User: The target is HutD protein, and the binder is a nanobody, with each chain numbered sequentially from its first residue.
Target: MSPPVRFSFDSLPVSRWRNGGGETREIVSWPADELLPAHSGPLPALDDFAWRASIATIDRDGGFSSFPGVDRVITLLEGNGVVLHGANGVAHSLTRTGEPYAFAGEESVTAVLAGGASRDFNIMTRRLDWRASVVRMDHEFILPAVHSGVLYVLAGTWRLGNDDQAKDDKPLAARDGCWWHHLPSPLRLRPLAPESLLLWADISAL
Starting nanobody: EVQLVESGGGLVQAGGSLRLSCVASGIIDKNSIRAWYRQPPGNERDWVATIYRGSTYYADSVKGRFTVSRDNAKNTLYLQMNSLEPEDTATYYCWDQRLNIWGQGTLVTVSS

The two are predicted to dock like this:
């Protein structure tokens, strides 16, 4: 099994939305070997993923694409956020950095910017086969073996892995992250500075 | 809303044992990751032990002395602490990963 795949926000591939209202940076779409049709709207329309992680930048009010049979978790990373309007007048203010919000992918949702562009972390899972939770962490924790997941650093610095730093990669800093599928052995995450925060998307098969 | 309540703390002499319990007031996902943390007086909160289904994980400082377990039917997480040392003195907290909730803590004092 490979170690977790590291990424940084600035090196992620960018897809601009056809409607001009934003862009998507893809972190991972598992499994990644499928050919997919072209998409439009705020997020890519993918039919064959099991689970997927991305970062959206929303520049304009607008509707979200529908993903039937998919559960979604959206978490504010940067900016003043959005108000998410669902059917029947239900609304959720996604304005607190690092606070996740779960919703069904088939729900008709419109985002209204609260002030300037909103940058948001998105996790999607096929509802019948996969489950995800997103948690904001500020303390040491263990990633269990066999799980899949994504880490994204909001603030500070974090050490991933064993205590022997002579062989380890450098710490993850703000806007760095990593992802994995079926972690081969447990890994420790430790904050290295005061006020360190990260998002942990924990993804598991049903 | 689900609440976590720890109990079983107290004063114990070095070499002694205690068993902590953490009872949830509502449904806990059987597949949630559950953990114990501790906060020594004047220090940061430290990780102690984690349980996920049948797999358990321990900080080096407690390995071999502490055992974490769970009883899903009773919505209860346990920490068996043996061979206690003065350095184990702390407020012990339980945590549920999927709900991201903490208990209020139970104080353990180990006297020499």
């Amino acid at each position: 099994m490979s170690p977790p795949v590291r990424f940084s926000f600035d090196s992620l591939p960018v897809s601009r939305w056809r409607n001009g209202g934003g862009e998507t940076r893809e972190i991972v779409s598992w499994p990644a070997d499928e050919l997919l049709p072209a998409h439009s709207g705020p997020l890519p329309a993918l039919d064959d993923f099991a689970w997927r992680a991305s970062i959206a930048t929303i520049d304009r009010d607008g509707g979200f694409s529908s993903f039937p049979g998919v559960d979604r978790v959206i978490t504010l990373l940067e900016g003043n956020g959005v108000v998410l309007h669902g059917a029947n007048g239900v609304a959720h203010s996604l304005t607190r950095t690092g606070e996740p919000y779960a919703f069904a992918g088939e729900e008709s949702v419109t985002a209204v910017l609260a002030g300037g562009a909103s940058r948001d972390f998105n996790i999607m899972t096929r509802r019948l086969d996969w489950r995800a939770s997103v948690v904001r962490m500020d303390h040491e924790f263990i990633l269990p073996a066999v799980h899949s997941g994504v880490l994204y650093v909001l603030a500070g610095t974090w050490r991933l892995g064993n205590d022997d730093q002579a062989k380890d990669d450098k710490p993850l800093a703000a806007r760095d992250g990593c992802w994995w599928h079926h972690l081969p052995s447990p890994l420790r995450l430790r904050p290295l500075a005061p006020e360190s925060l990260l998002l942990w998307a924990d993804i598991s098969a049903l | 809303e689900v609440q976590l309540v720890e109990s079983g703390g107290g004063l114990v002499q070095a070499g002694g044992s205690l068993r902590l319990s953490c009872v949830a007031s509502g449904i806990i996902d059987k597949n949630s990751i559950r953990a114990w943390y501790r906060q020594p007086p004047g220090n940061e909160r430290d990780w102690v032990a984690t349980i996920y289904r049948g797999s358990t994980y321990y900080a080096d400082s407690v390995k071999g002395r502490f055992t974490v377990s769970r009883d899903n039917a009773k919505n209860t997480l346990y920490l068996q602490m043996n061979s206690l040392e003065p350095e184990d003195t702390a407020t012990y907290y339980c945590w549920d990963q999927r709900l991201n909730i903490w208990g209020q803590g139970t104080l353990v004092t180990v006297s020499s």
Structures and outcomes here are computed, not measured: each change in binding reflects how favorably a structure prediction model rates that variant's interface. Trial 1 is Y52R, in CDR2 of the nanobody. How does it fare?

Advisor: Y52R is predicted to be strongly harmful, so Y52 stays. In the starting design, Y52 rests against the target's H147 and hydrogen-bonds to it. With R52, the model finds no binding pose it trusts, so there are no new contacts to compare. A likely reason is that arginine gives up the aromatic ring and brings a positive charge that H147 does little to welcome.

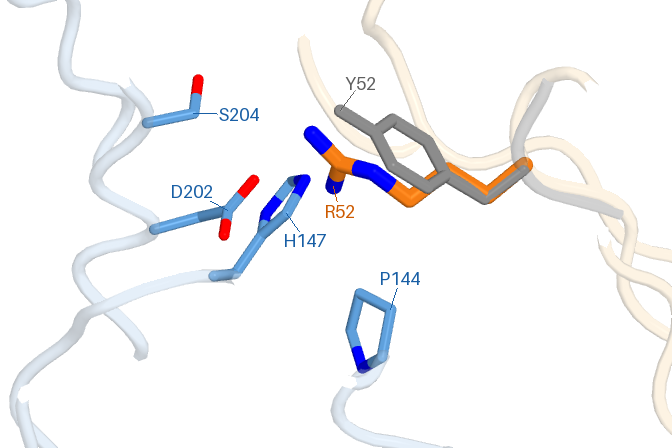
Close-up of Y52R laid onto the earlier design's pose, with the old side chain in gray, the new one in orange, and target residues including P144 and H147 in blue. In every panel, a dashed line is a polar contact in that particular model; the text goes by what most predictions agree on, which may be fewer bonds.

User: Trial 2 is K30R, in CDR1. Both residues are positively charged, so does the substitution matter?

Advisor: It does: predicted affinity is lower, though the drop is not among the largest, and K30 is kept. K30 has no steady contact with the target, and the R30 variant yields no reliable pose. The contacts therefore don't explain the result, and the matching charge makes it harder still to account for.

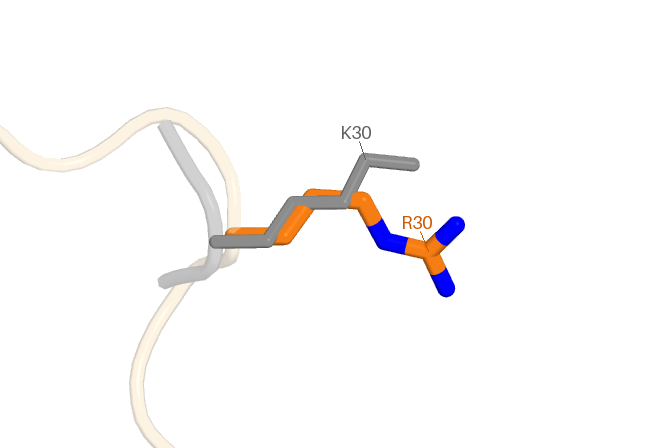
Close-up of K30R, where no target residue is close enough to be drawn.

User: Trial 3 moves to CDR3, with Q97P. What happens there?

Advisor: The calculation strongly disfavors Q97P, and the working design keeps Q97. That glutamine hydrogen-bonds to the target's S133 and lies against V135 and W200. No trustworthy pose emerges for P97. Proline is shorter and has no side-chain amide, so it probably can't replace either the hydrogen bond or the reach across this patch.

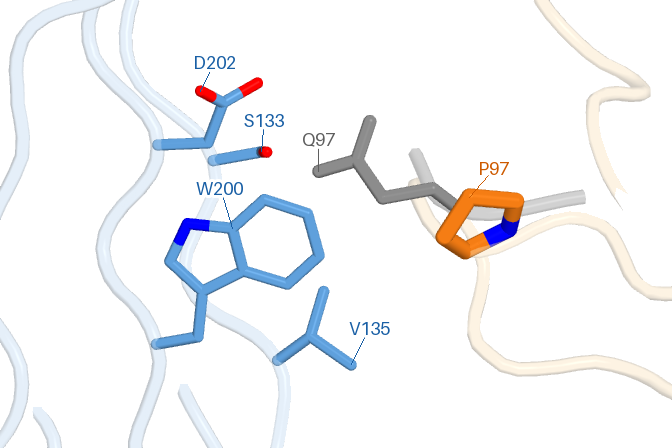
Close-up of Q97P laid onto the earlier design's pose, with target residues S133, V135, W200 and D202.

User: Trial 4 is D29S, back in CDR1. Is serine an adequate stand-in for aspartate?

Advisor: Not by this prediction: the modelled interaction gets much weaker, and D29 remains. D29 forms a salt bridge with the target's R131. Serine is polar but uncharged, so it can't form that salt bridge, which may be why the variant fares badly. The model offers no dependable pose for S29.

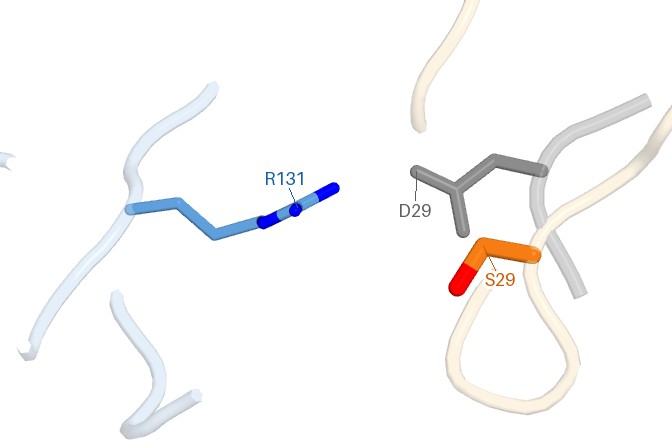
Close-up of D29S, with the target's R131.

User: Trial 5 returns to position 52 with Y52H. Does histidine do any better or worse than tyrosine?

Advisor: Better: Y52H is predicted to be helpful, and H52 is carried forward. Like Y52, it touches the target's H147 and hydrogen-bonds to it. Histidine is smaller but still aromatic and polar, which fits with those contacts surviving. Why it should improve on tyrosine is not visible in the contacts, which are the same in kind.

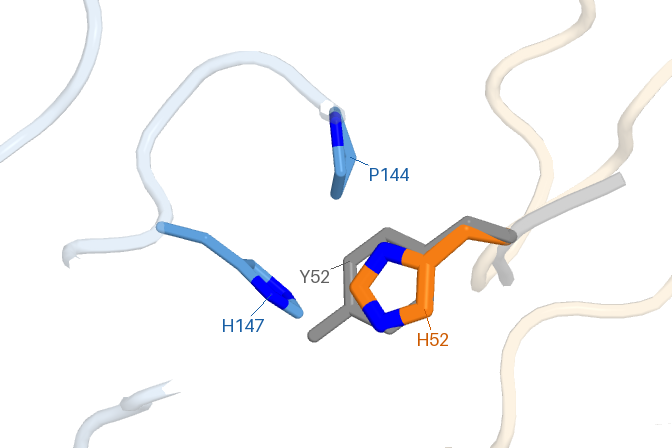
Close-up of Y52H, with target residues P144 and H147.

User: With H52 in place, trial 6 pairs I33R in CDR1 with H52L in CDR2. How does the pair do?

Advisor: Together they are predicted to be strongly harmful, and neither is kept. I33 sits against the target's P144 and W200, while H52 bonds to H147. The pair gives no pose worth reading for contacts. Arginine puts a charge where a greasy side chain had been, and leucine can't hydrogen-bond through its side chain. Either change could contribute, and this trial can't separate them.

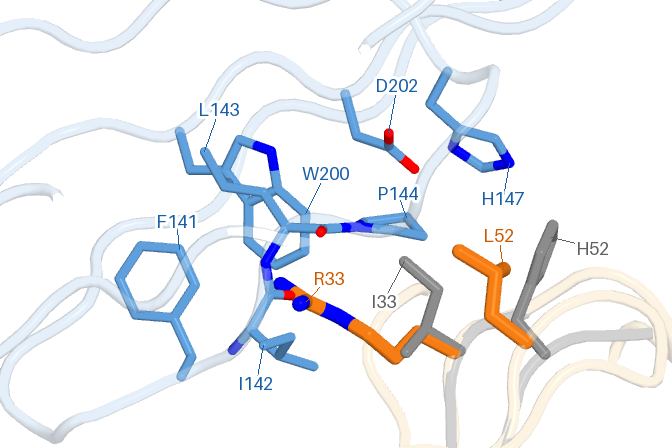
Close-up of I33R and H52L laid onto the earlier design's pose, with target residues including P144, H147 and W200.

User: Trial 7 is Q97E, which swaps an amide for an acid of similar size. Is that tolerated?

Advisor: No, predicted affinity is far lower, and Q97 stays. In the working design, Q97 hydrogen-bonds to the target's S133 and lies against W200. E97 has no confidently modelled placement. Since the two side chains are close in size, the added negative charge is the likelier problem, being a poor match for the largely greasy face of W200.

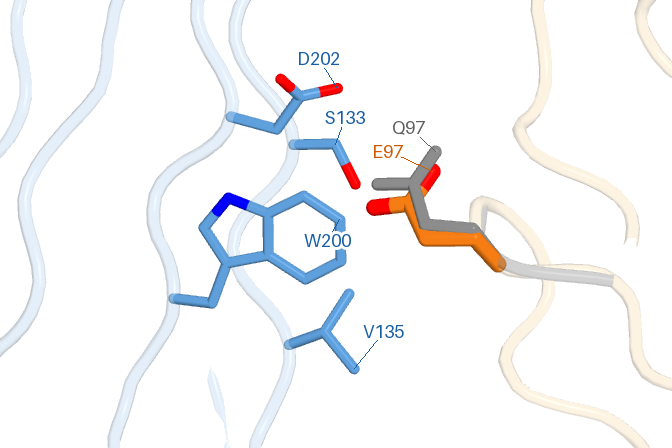
Close-up of Q97E laid onto the earlier design's pose, with target residues S133, V135, W200 and D202.

User: Trial 8 combines I33P in CDR1 with Y57A in CDR2. What does the model make of it?

Advisor: The combination is strongly disfavored by the calculation, so I33 and Y57 both remain. I33 contacts the target's P144 and W200, and Y57 covers I142 and P186. The variant's pose is too uncertain to show what replaces those contacts. Alanine is much smaller than tyrosine and probably leaves part of that surface uncovered, but the share due to each substitution is unknown.

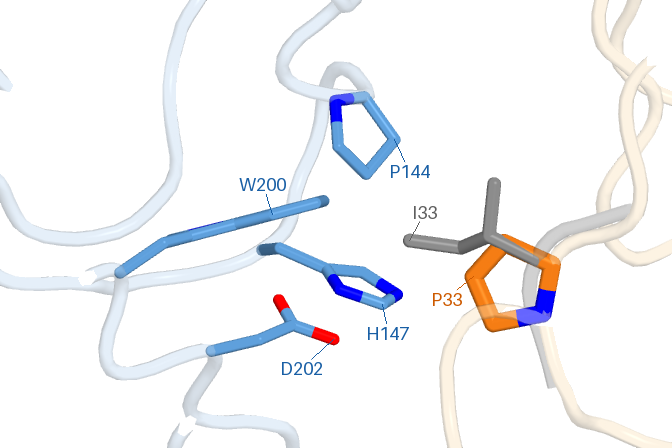
Close-up of I33P laid onto the earlier design's pose, with target residues P144, H147, W200 and D202.

User: Trial 9 is D29N. Asparagine is nearly the same size as aspartate, so is it a safe replacement?

Advisor: On its own it is predicted to be harmful, and D29 is retained. The salt bridge between D29 and the target's R131 disappears, leaving N29 with only a glancing contact there. Because size hardly changes, the lost negative charge is the most plausible reason.

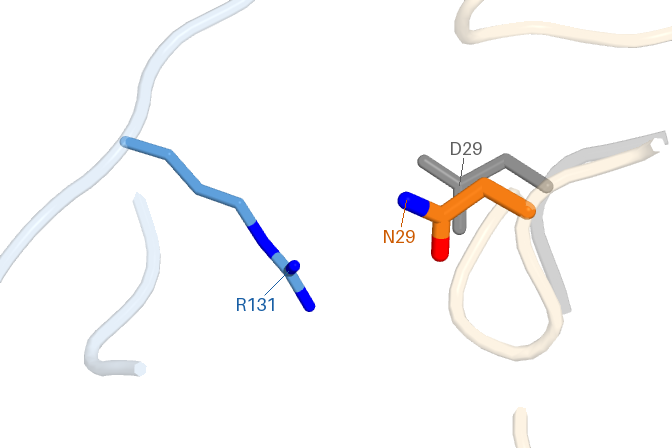
Close-up of D29N, with the target's R131.

User: Trial 10 uses D29N again, this time together with Q97M in CDR3. Does the second substitution change the picture?

Advisor: Yes, the modelled interaction gets stronger than in the working design, and both N29 and M97 are carried forward. N29 has no steady contact with the target, so the salt bridge to R131 is gone. M97 gives up the hydrogen bond to S133 but now reaches S133, V135, W200 and D202. Elsewhere, H52 moves from H147 to P144, while Y57 gains P144 and a side-chain hydrogen bond to the backbone of A145.

D29N alone falls below the working design, so the gain depends on Q97M, at least with N29 present. Methionine's long, greasy side chain probably suits V135 and W200.

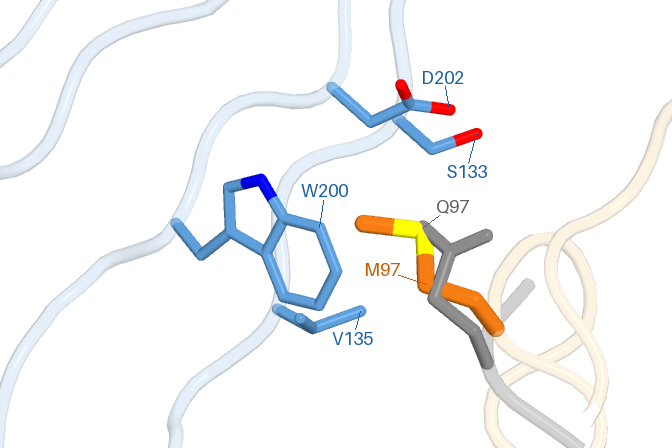
Close-up of Q97M, with target residues S133, V135, W200 and D202.

User: Trial 11 is R98S, next door in CDR3. What does removing that arginine do?

Advisor: R98S is favored by the calculation, and S98 joins the working design. R98 lies against the target's R131, placing two positive charges close together. Serine removes that likely repulsion, and the backbone of S98 hydrogen-bonds to S133. Around it, R45 picks up H139 and W95 picks up V135, while W102 lets go of H139.

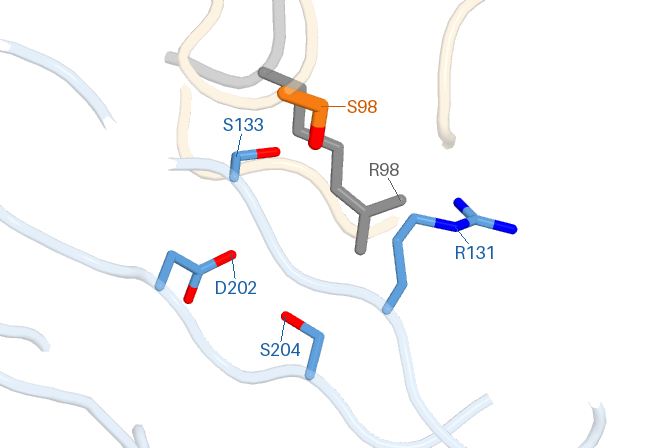
Close-up of R98S, with target residues R131, S133, D202 and S204.

User: Trial 12 is M97Q, putting the original glutamine back while N29, H52 and S98 stay. Is methionine still needed?

Advisor: It appears so, since M97Q is predicted to be strongly harmful, and M97 stays. Q97 recovers the hydrogen bond to the target's S133 and still touches W200, but contact with V135 and D202 is lost. H52 swings back from P144 to H147, Y57 loses its bond to the backbone of A145, and W95 loses V135. One regained hydrogen bond apparently doesn't make up for the greasy contact that methionine provides.

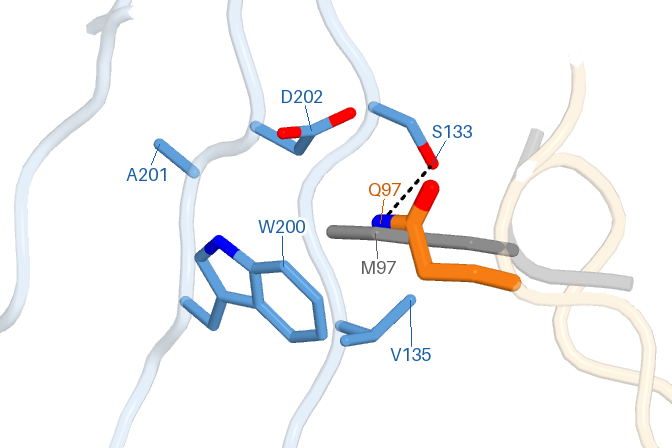
Close-up of M97Q, with target residues S133, V135, W200, A201 and D202.

User: Trial 13 changes two neighbors at once, M97V and S98L. How does a greasier pair perform?

Advisor: Predicted affinity is much lower, and the working design is unchanged. M97 spans the target's V135, W200 and D202, and the backbone of S98 bonds to S133. The model can't place the new pair with confidence. Valine is greasy but shorter than methionine, so it may not reach as far. What leucine contributes can't be told apart.

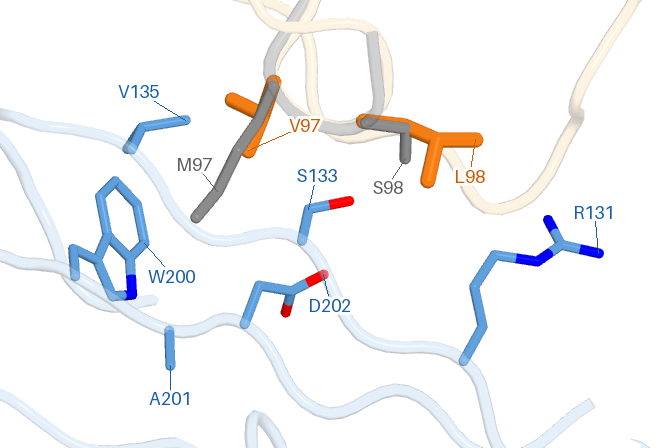
Close-up of M97V and S98L laid onto the earlier design's pose, with target residues including R131, S133, V135 and W200.

User: Trial 14 pairs T50W with H52L, both in CDR2. Does more bulk help?

Advisor: Not here: the two together are predicted to be strongly harmful, and T50 and H52 are kept. T50 sits against the target's I142, and H52 against P144. No firm pose is available for the variant. Tryptophan is far larger than threonine and may not fit in the space, though H52L could equally be involved.

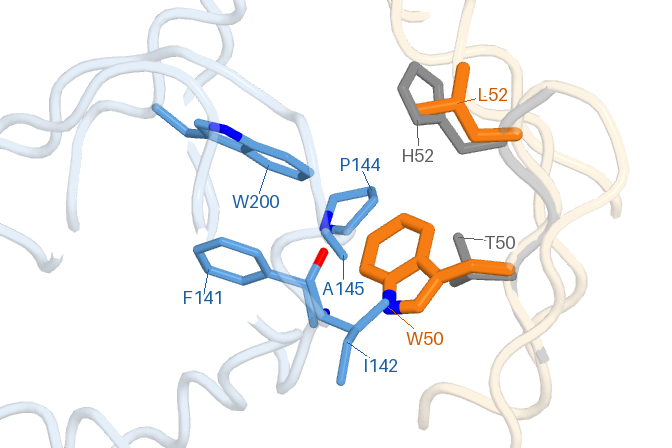
Close-up of T50W and H52L laid onto the earlier design's pose, with target residues including I142, P144 and W200.

User: Trial 15 makes two CDR1 substitutions, N29Y and I33H. What is the result?

Advisor: The modelled interaction gets far weaker, and neither is adopted. N29 only grazes the target's R131, whereas I33 is well placed against P144 and W200. The variant's contacts can't be read with any confidence. Replacing greasy isoleucine with more polar histidine is a plausible cause, but N29Y can't be ruled out.

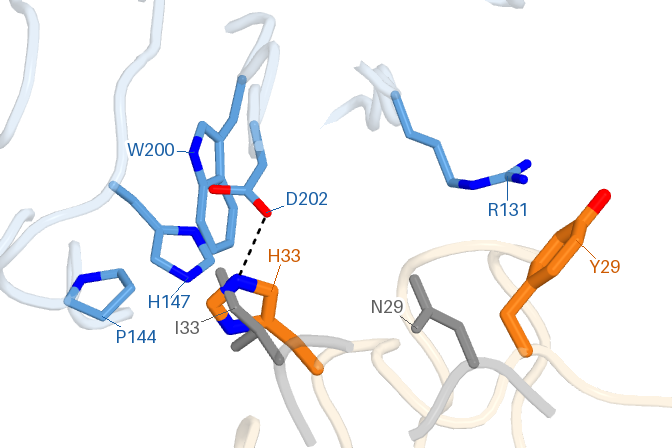
Close-up of N29Y and I33H, with target residues R131, P144, H147, W200 and D202.

User: Which design is best overall, and what does this target want from a binder?

Advisor: The best is the design from trial 11, which carries D29N, Y52H, Q97M and R98S and is predicted to bind far better than the start.
Final nanobody: EVQLVESGGGLVQAGGSLRLSCVASGIINKNSIRAWYRQPPGNERDWVATIHRGSTYYADSVKGRFTVSRDNAKNTLYLQMNSLEPEDTATYYCWDMSLNIWGQGTLVTVSS

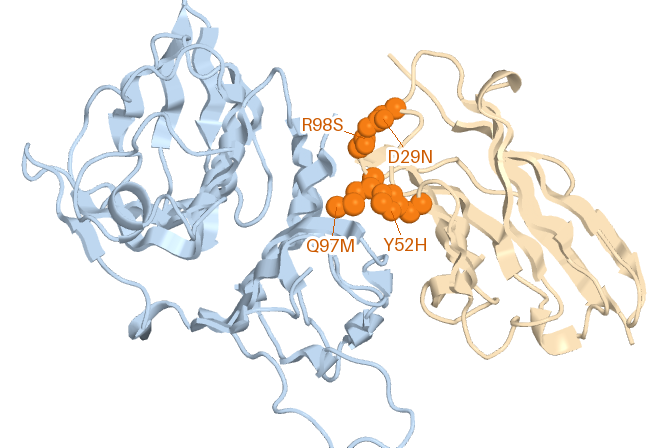
The whole final complex, with the target in pale blue, the binder in pale orange, and the side chains that differ from the start as orange spheres.

The predictions favor a largely greasy interface with a few well-placed polar contacts. In CDR3, position 97 wants a long, uncharged, greasy side chain: methionine reaches the target's V135, W200 and D202, while proline, glutamate and a return to glutamine all do badly. W95 and N100 add contact with V135. At position 98, small serine is favored over arginine, which sits too near the target's R131.

In CDR2, position 52 favors histidine over tyrosine and disfavors arginine; leucine fails there only in pairs, so its own effect is unsettled. Y57 covers I142, P144 and P186, with T50 and the framework residue W47 also on I142. In CDR1, I33 fills the spot by P144 and W200. Changes at I33, T50 and Y57 were tried only in pairs, so keeping them is a cautious choice rather than a proven need.

Position 29 depends on its surroundings: aspartate is favored over serine or asparagine while Q97 is present, yet asparagine is accepted alongside M97. Whether aspartate would now be better still is untested. Above all, the predictions advise against placing positive charge beside R131, or any charge against W200, and against trading the greasy reach of M97 for a single hydrogen bond.